# Designing a minibinder against a PemK/MazF family toxin

The target was a type II toxin-antitoxin system PemK/MazF family toxin from Synechococcales.

Target sequence: MKAFPPFALVRVPFPFTERQAIKRRPALVLSKPAFQEQSGHLLLAMVTSARSSQWPTDWQIKDLQAAGLPQPCVVRFKVFSLDQSLLIGSLGALSEADRRGVQSRLLEVVALNDPADPKH

Starting binder: MFLYELIEKDDREVIVREIEKAIRRAIRKGKSEFILRAELDHYPESAIKEFIEYYFNVEKGYGIKVKVELSKDGEALILTVWFDPEKVQ

All structures and outcomes here were predicted by computer, and none was tested experimentally.

## Round 1

The edit p.Arg25Lys, in the binder's first helix, left the score about level and was not kept. Arginine had hydrogen-bonded to target Gln20 and rested against it. Lysine retained only the hydrogen bond, suggesting that the packing added little.

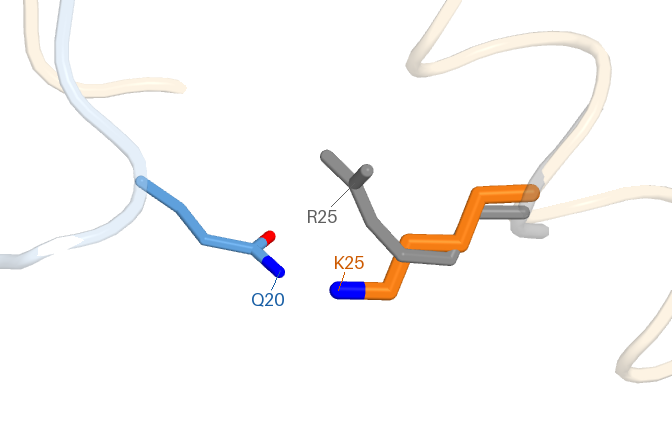
The edit p.Arg25Lys beside target Gln20, with the old side chain gray, the new one orange and the target's residues blue. Dashes in these pictures mark polar contacts in a single prediction; only those that persist from model to model count as bonds in the text.

## Round 2

Together, the loop edits p.Leu40Ala and p.Glu75Gln were far inferior by the score to the starting design. Binder Leu40 had touched target Ile22, and binder Glu75 had formed salt bridges with target Arg76 and Lys78. The variant could not be placed reliably on the target. Lost hydrophobic bulk, lost charge or both could have been responsible.

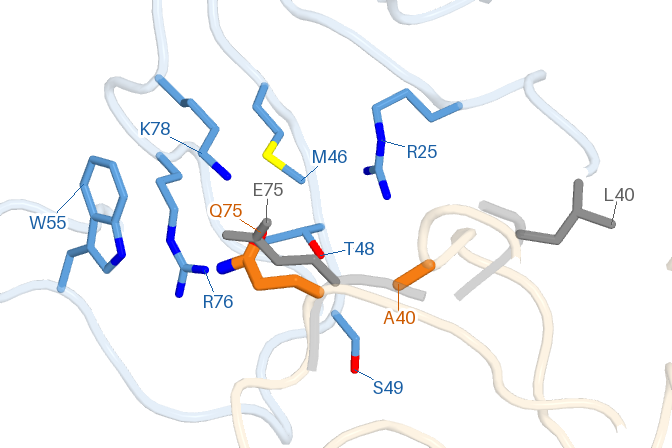
The edits p.Leu40Ala and p.Glu75Gln, overlaid on the earlier pose near target Arg25, Met46, Arg76 and Lys78.

## Round 3

In the second helix, p.Glu45Arg gave a far inferior score. Binder Glu45 had paired with target Arg51, and with arginine there no dependable pose emerged. Reversing the charge probably turned attraction into repulsion.

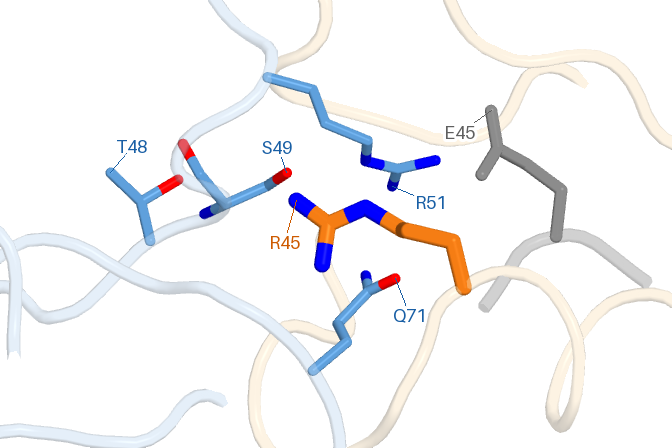
The edit p.Glu45Arg, overlaid on the earlier pose near target Arg51 and Gln71.

## Round 4

The loop edit p.Glu8Gln was superior by the score and gave the best design so far. Binder Glu8 had only grazed target Arg11, and glutamine brushed target Arg11 and Leu91. The benefit may have been indirect: binder Asp10 gained a salt bridge to target Arg24, binder Leu6 reached target Pro70, and binder Glu39 hydrogen-bonded to target Thr17.

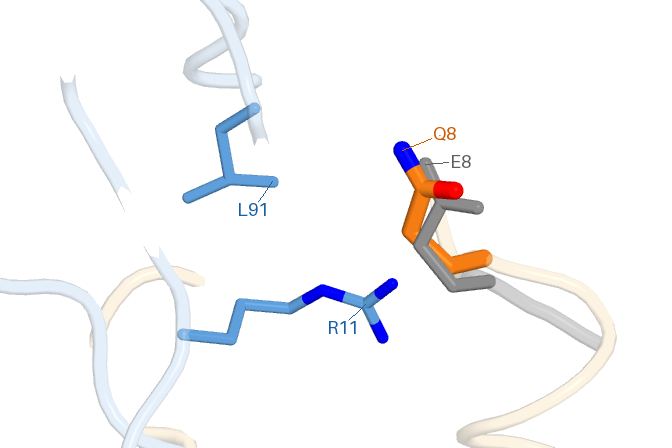
The edit p.Glu8Gln beside target Arg11 and Leu91.

## Round 5

Combining p.Gln8Tyr with p.Glu45Trp proved far inferior by the score to the best design so far, and left the pose uncertain. Binder Gln8 had made only light contact, whereas tryptophan could not replace the salt bridge from binder Glu45 to target Arg51. Given round 3, position 45 was the likelier cause.

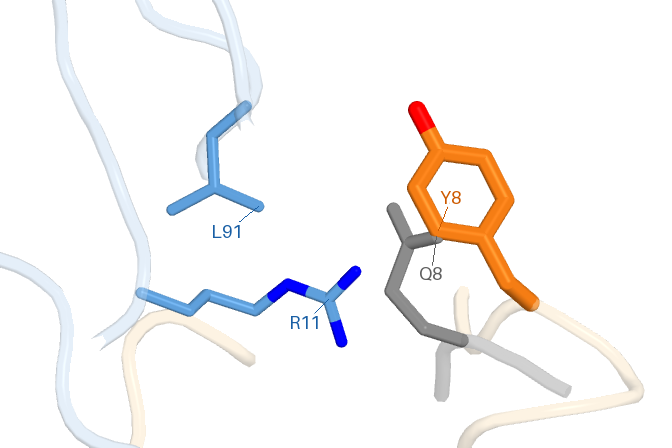
The edit p.Gln8Tyr, overlaid on the earlier pose near target Arg11 and Leu91.

## Round 6

A variant with p.Asp11Leu in the first helix and the loop edits p.His42Asp and p.Glu75Asp was inferior by the score. Binder Leu11 touched target Arg11 and Arg24 without aspartate's salt bridges. Binder Asp42 paired with target Arg11 but left Leu69, and the shorter binder Asp75 lost target Met46, Arg76 and Lys78. The new charge pairing apparently could not offset these losses.

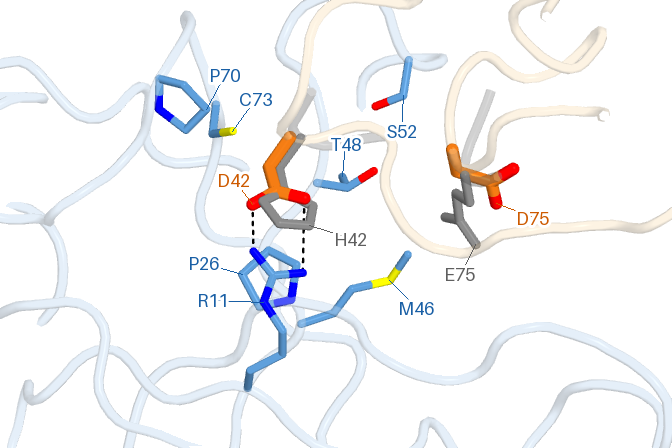
The edits p.His42Asp and p.Glu75Asp with target Arg11, Pro26 and Met46.

## Round 7

The score was far inferior with p.Val14Gly and p.Glu45Asn, and no trustworthy pose resulted. Binder Val14 had leaned on target Arg24 from the first helix. Glycine removed that side chain and may have loosened the helix, but losing the charge opposite target Arg51 could also explain the result.

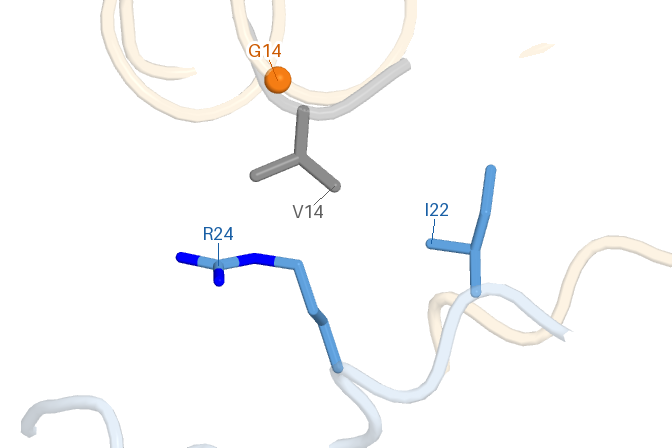
The edit p.Val14Gly, overlaid on the earlier pose near target Ile22 and Arg24.

## Round 8

The loop edit p.Ala76Ser scored about the same and was not retained. Alanine had made no lasting contact, and serine only skimmed target Gln20, so its hydroxyl seemed to lack a firm partner.

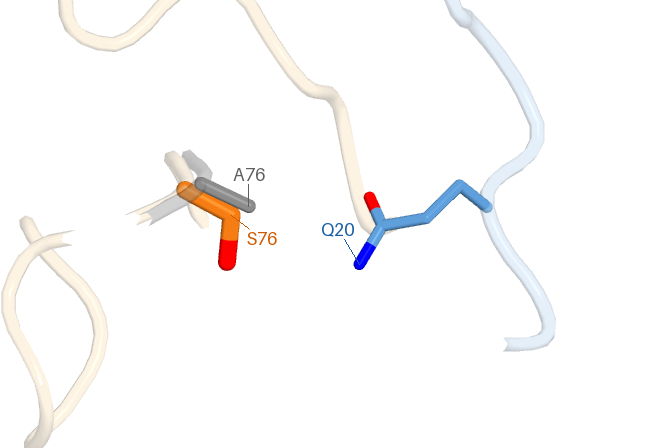
The edit p.Ala76Ser beside target Gln20.

## Round 9

Pairing p.Arg37Met, in the first strand, with p.Glu75Gln was inferior by the score. Binder Met37 lost arginine's packing against target Ala21 and its backbone hydrogen bond to Ile22. Binder Gln75 kept target Arg25 and Met46 but, being neutral, lost the salt bridges to Arg76 and Lys78. Either change could have mattered.

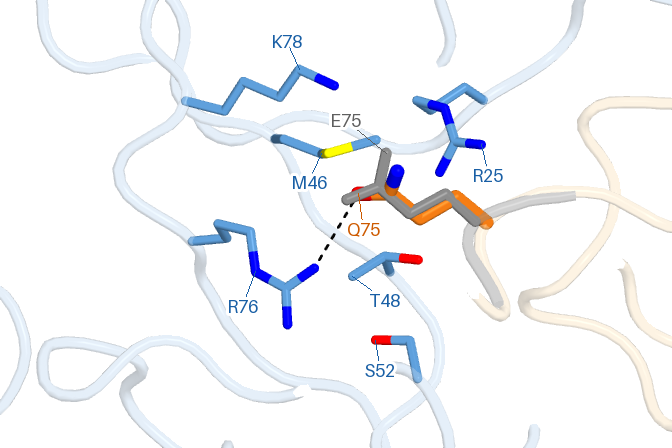
The edit p.Glu75Gln with target Arg25, Met46, Arg76 and Lys78.

## Round 10

On its own, the loop edit p.Glu39Asn produced an inferior score. Asparagine kept glutamate's hydrogen bonds to target Thr17 and Ile22, but its bond to target Arg25 no longer joined backbone to backbone. Nearby, binder Leu36, Arg37 and His42 lost packing, so the cost may have come from disturbing this whole segment.

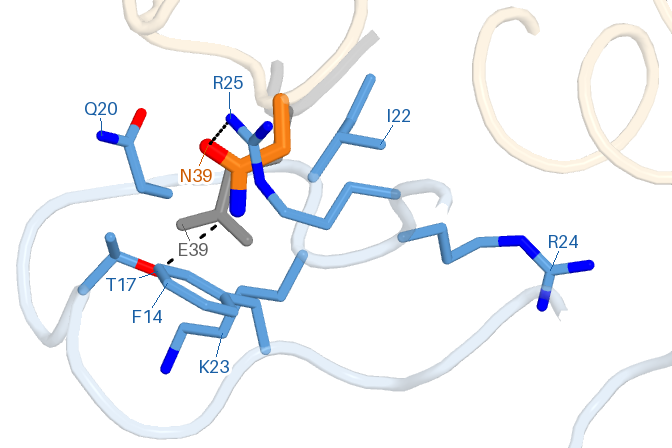
The edit p.Glu39Asn with target Thr17, Ile22, Lys23 and Arg25.

## Round 11

The combination of p.Arg37Glu, p.His42Phe and p.Glu75Ile was inferior by the score. Binder Glu37 lost the backbone bond to target Ile22, and binder Phe42 kept target Pro26 but not Leu69. Binder Ile75 still lay against target Met46 but could form no salt bridges. These effects could not be separated.

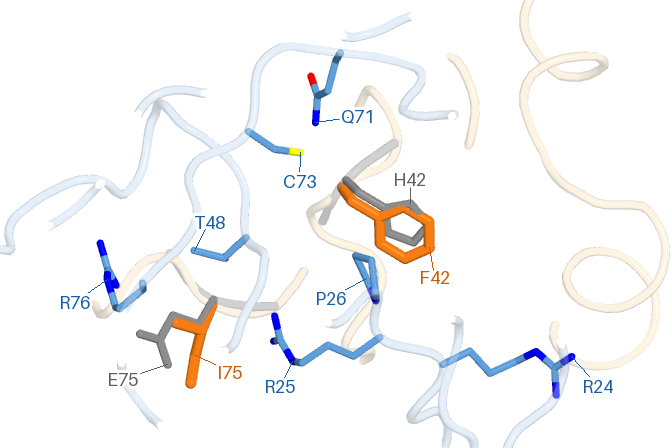
The edits p.His42Phe and p.Glu75Ile with target Arg25, Pro26, Gln71 and Arg76.

## Round 12

With p.Arg37Tyr, p.Glu39Gly and p.Val58Lys, the design was superior by the score, and all three were carried forward. Binder Tyr37 preserved arginine's contacts, adding packing against target Glu18 and a backbone hydrogen bond to target Gln20. Binder Gly39 traded glutamate's contacts for faint ones, while position 58, in the second helix, made no steady contact before or after.

Flexible glycine may have let the strand settle against the target loop in a way asparagine could not, although no edit was isolated.

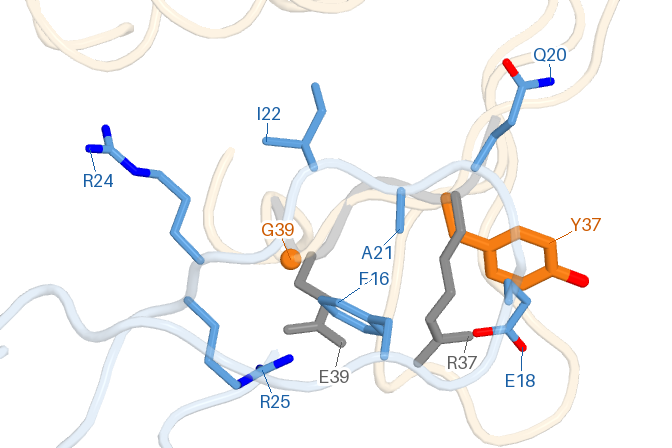
The edits p.Arg37Tyr and p.Glu39Gly with target Glu18, Gln20, Ala21 and Ile22.

## Round 13

Adding p.His42Trp and p.Ala76Ser gave a superior score, and both entered the best design so far. Binder His42 had touched target Pro26 and Leu69. Tryptophan also reached target Arg11, Arg25, Pro70 and Leu91, and hydrogen-bonded to the backbone of Arg24. Its broad ring suits prolines, leucines and arginine side chains while offering an NH donor.

Binder position 76 exchanged contact with target Phe16 for a hydrogen bond to Gln20. Round 8 pointed to tryptophan as the main contributor, but serine may have helped in this changed setting.

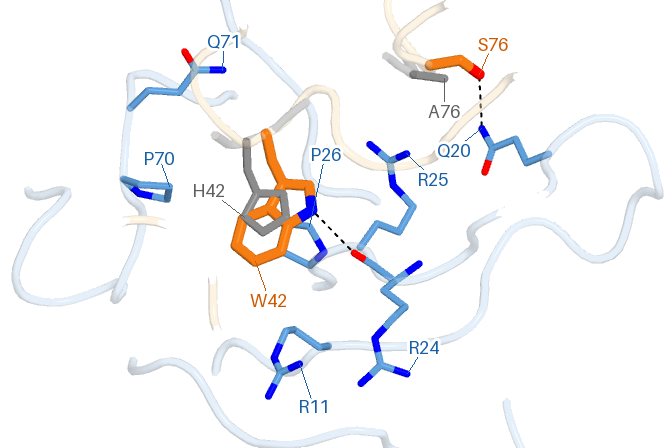
The edits p.His42Trp and p.Ala76Ser with target Arg11, Gln20, Arg24, Pro26 and Pro70.

## Round 14

The loop edits p.Leu40Val, p.Trp42Leu and p.Pro44Lys were together far inferior by the score. Binder Leu42 made only glancing contacts where tryptophan had packed broadly. Binder Val40 shifted from target Ile22 to Pro26, Thr48 and Gln71, and binder Lys44 lost proline's close fit against target Pro70 and Gln71. Losing both the large ring and proline's rigidity plausibly unseated the loop.

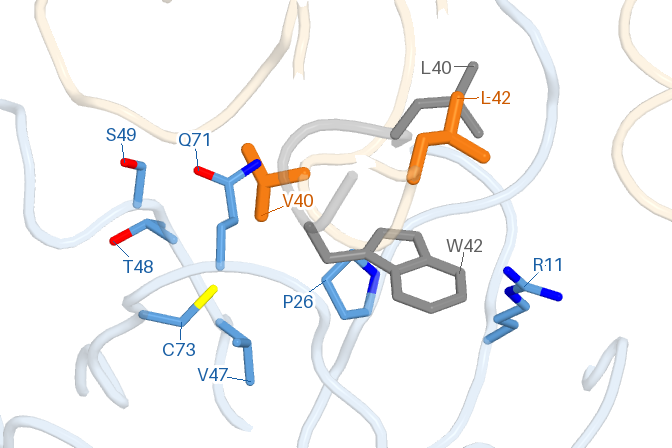
The edits p.Trp42Leu and p.Leu40Val near target Arg11, Pro26, Thr48 and Gln71, with the old binder overlaid on the new pose.

## Round 15

An inferior score followed p.Glu18Tyr, in the first helix, combined with p.Glu75Asp. Binder Tyr18 kept target Ile22 and added contacts with Ala21. Binder Asp75 retained the salt bridge to target Lys78 but lost Arg76. As in round 6, aspartate may have been too short, though a cost from tyrosine could not be excluded.

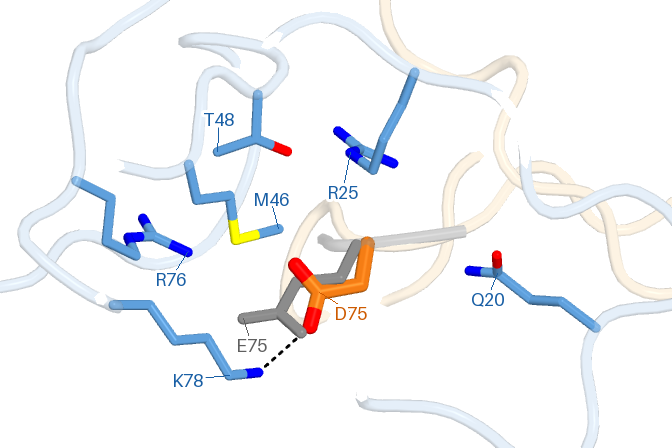
The edit p.Glu75Asp with target Met46, Arg76 and Lys78.

## Round 16

The loop edit p.Tyr43Leu was inferior by the score. Both residues rested on target Pro70 and hydrogen-bonded through their backbone to target Gln71, so the contacts did not explain the difference.

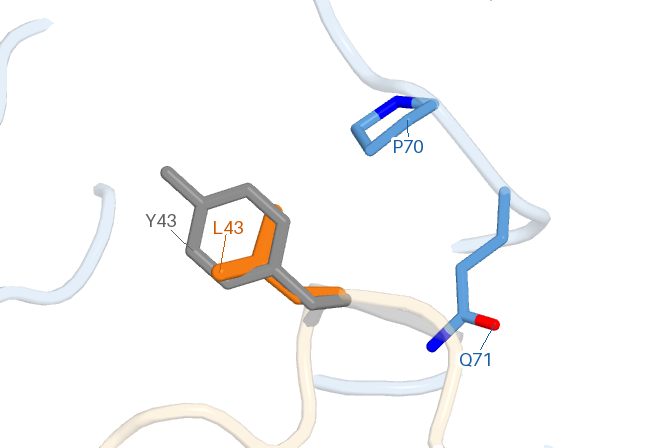
The edit p.Tyr43Leu beside target Pro70 and Gln71.

## Round 17

The score was essentially unchanged by p.Lys9Glu, p.Val14Ala and p.Ile64Val, which were not kept. Binder positions 9, in the first helix, and 64, in a loop, had no stable target contact in either design. Binder Ala14 still touched target Arg24, suggesting that a small side chain sufficed there.

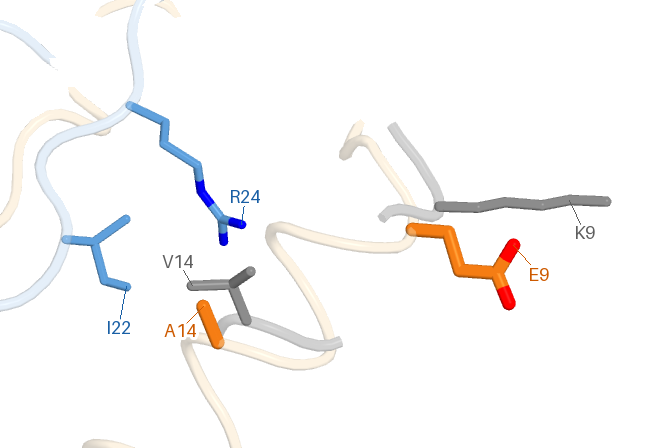
The edits p.Val14Ala and p.Lys9Glu with target Ile22 and Arg24.

## Round 18

Together, p.Val14Ile and p.Tyr43Leu were inferior by the score. The larger binder Ile14 reached target Ile22 as well as Arg24, and binder Leu43 again kept tyrosine's contacts. Binder Trp42, however, lost its contacts with target Arg11 and Arg24. Given round 16, the leucine alone might account for the decline.

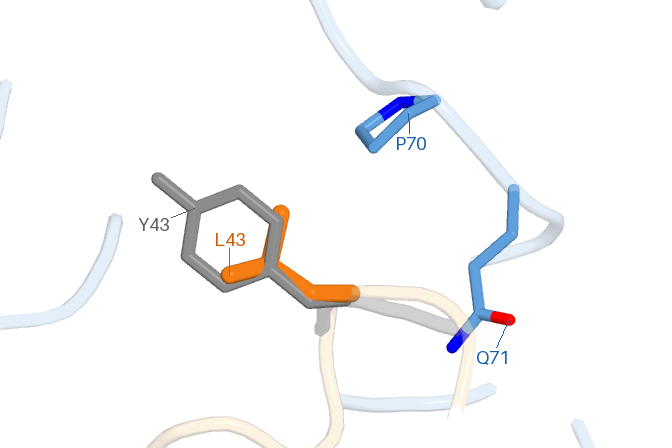
The edit p.Tyr43Leu with target Pro70 and Gln71.

## Round 19

In the first helix, p.Ile15Asp with p.Glu18Phe was far inferior by the score, and the binder's placement became uncertain. Binder Glu18 had rested on target Ile22, which binder Ile15 scarcely reached. Replacing hydrophobic isoleucine with a charge may have disrupted the binder's own packing, but neither edit was tried alone.

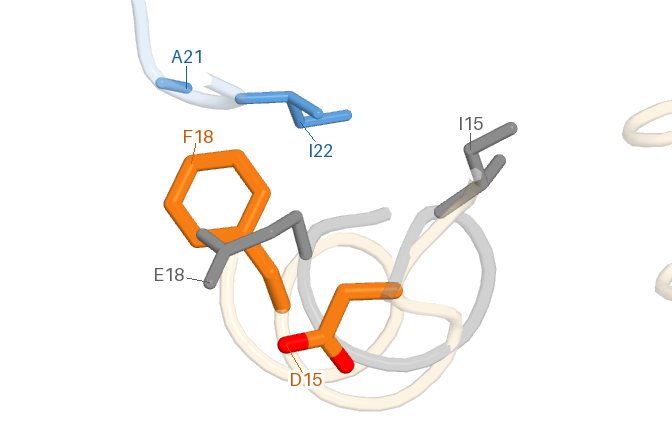
The edits p.Ile15Asp and p.Glu18Phe, overlaid on the earlier pose near target Ala21 and Ile22.

## The final design

The overall best came from round 13 and carried p.Glu8Gln, p.Arg37Tyr, p.Glu39Gly, p.His42Trp, p.Val58Lys and p.Ala76Ser. It was far superior to the start by the score, with a confidently predicted interface.

Final binder: MFLYELIQKDDREVIVREIEKAIRRAIRKGKSEFILYAGLDWYPESAIKEFIEYYFNKEKGYGIKVKVELSKDGESLILTVWFDPEKVQ

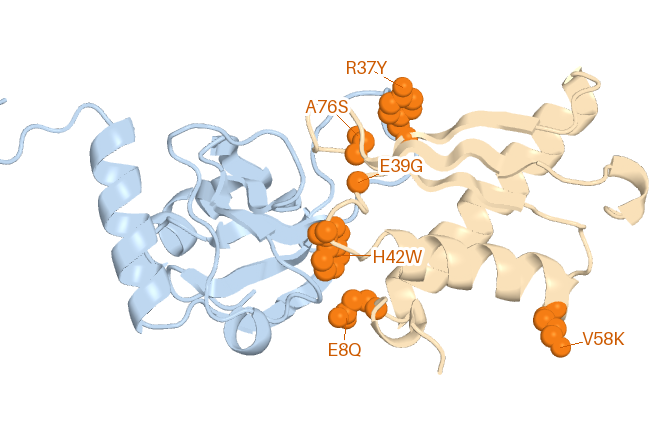
The final complex, with the target pale blue, the binder pale orange and side chains that differ from the start as orange spheres.

## What the predictions favored

The predictions favored aromatic residues in the binder's central loop: tryptophan at 42, spread over the target patch around Pro26, Leu69 and Pro70, and tyrosine rather than leucine at 43. Binder Tyr37 and Gly39, introduced together, supported backbone pairing along target Gln20 to Ile22. Binder Leu40 and Pro44 supplied further packing, though neither was edited alone.

Around this center, acidic side chains met the target's positive charges. Binder Glu45, facing target Arg51, had the clearest support. Binder Glu75 appeared to need both charge and length to engage target Arg76 and Lys78, although it was only changed alongside other residues. Binder Asp10 and Asp11 paired with target Arg11 and Arg24, and the unedited binder Asp41 with target Arg25.

Binder position 14 tolerated alanine, and position 25 lysine. The predictions argued against replacing binder Glu45, shortening or neutralizing Glu75, shrinking the rings at 42 and 43 and, more tentatively, putting a charge at 15.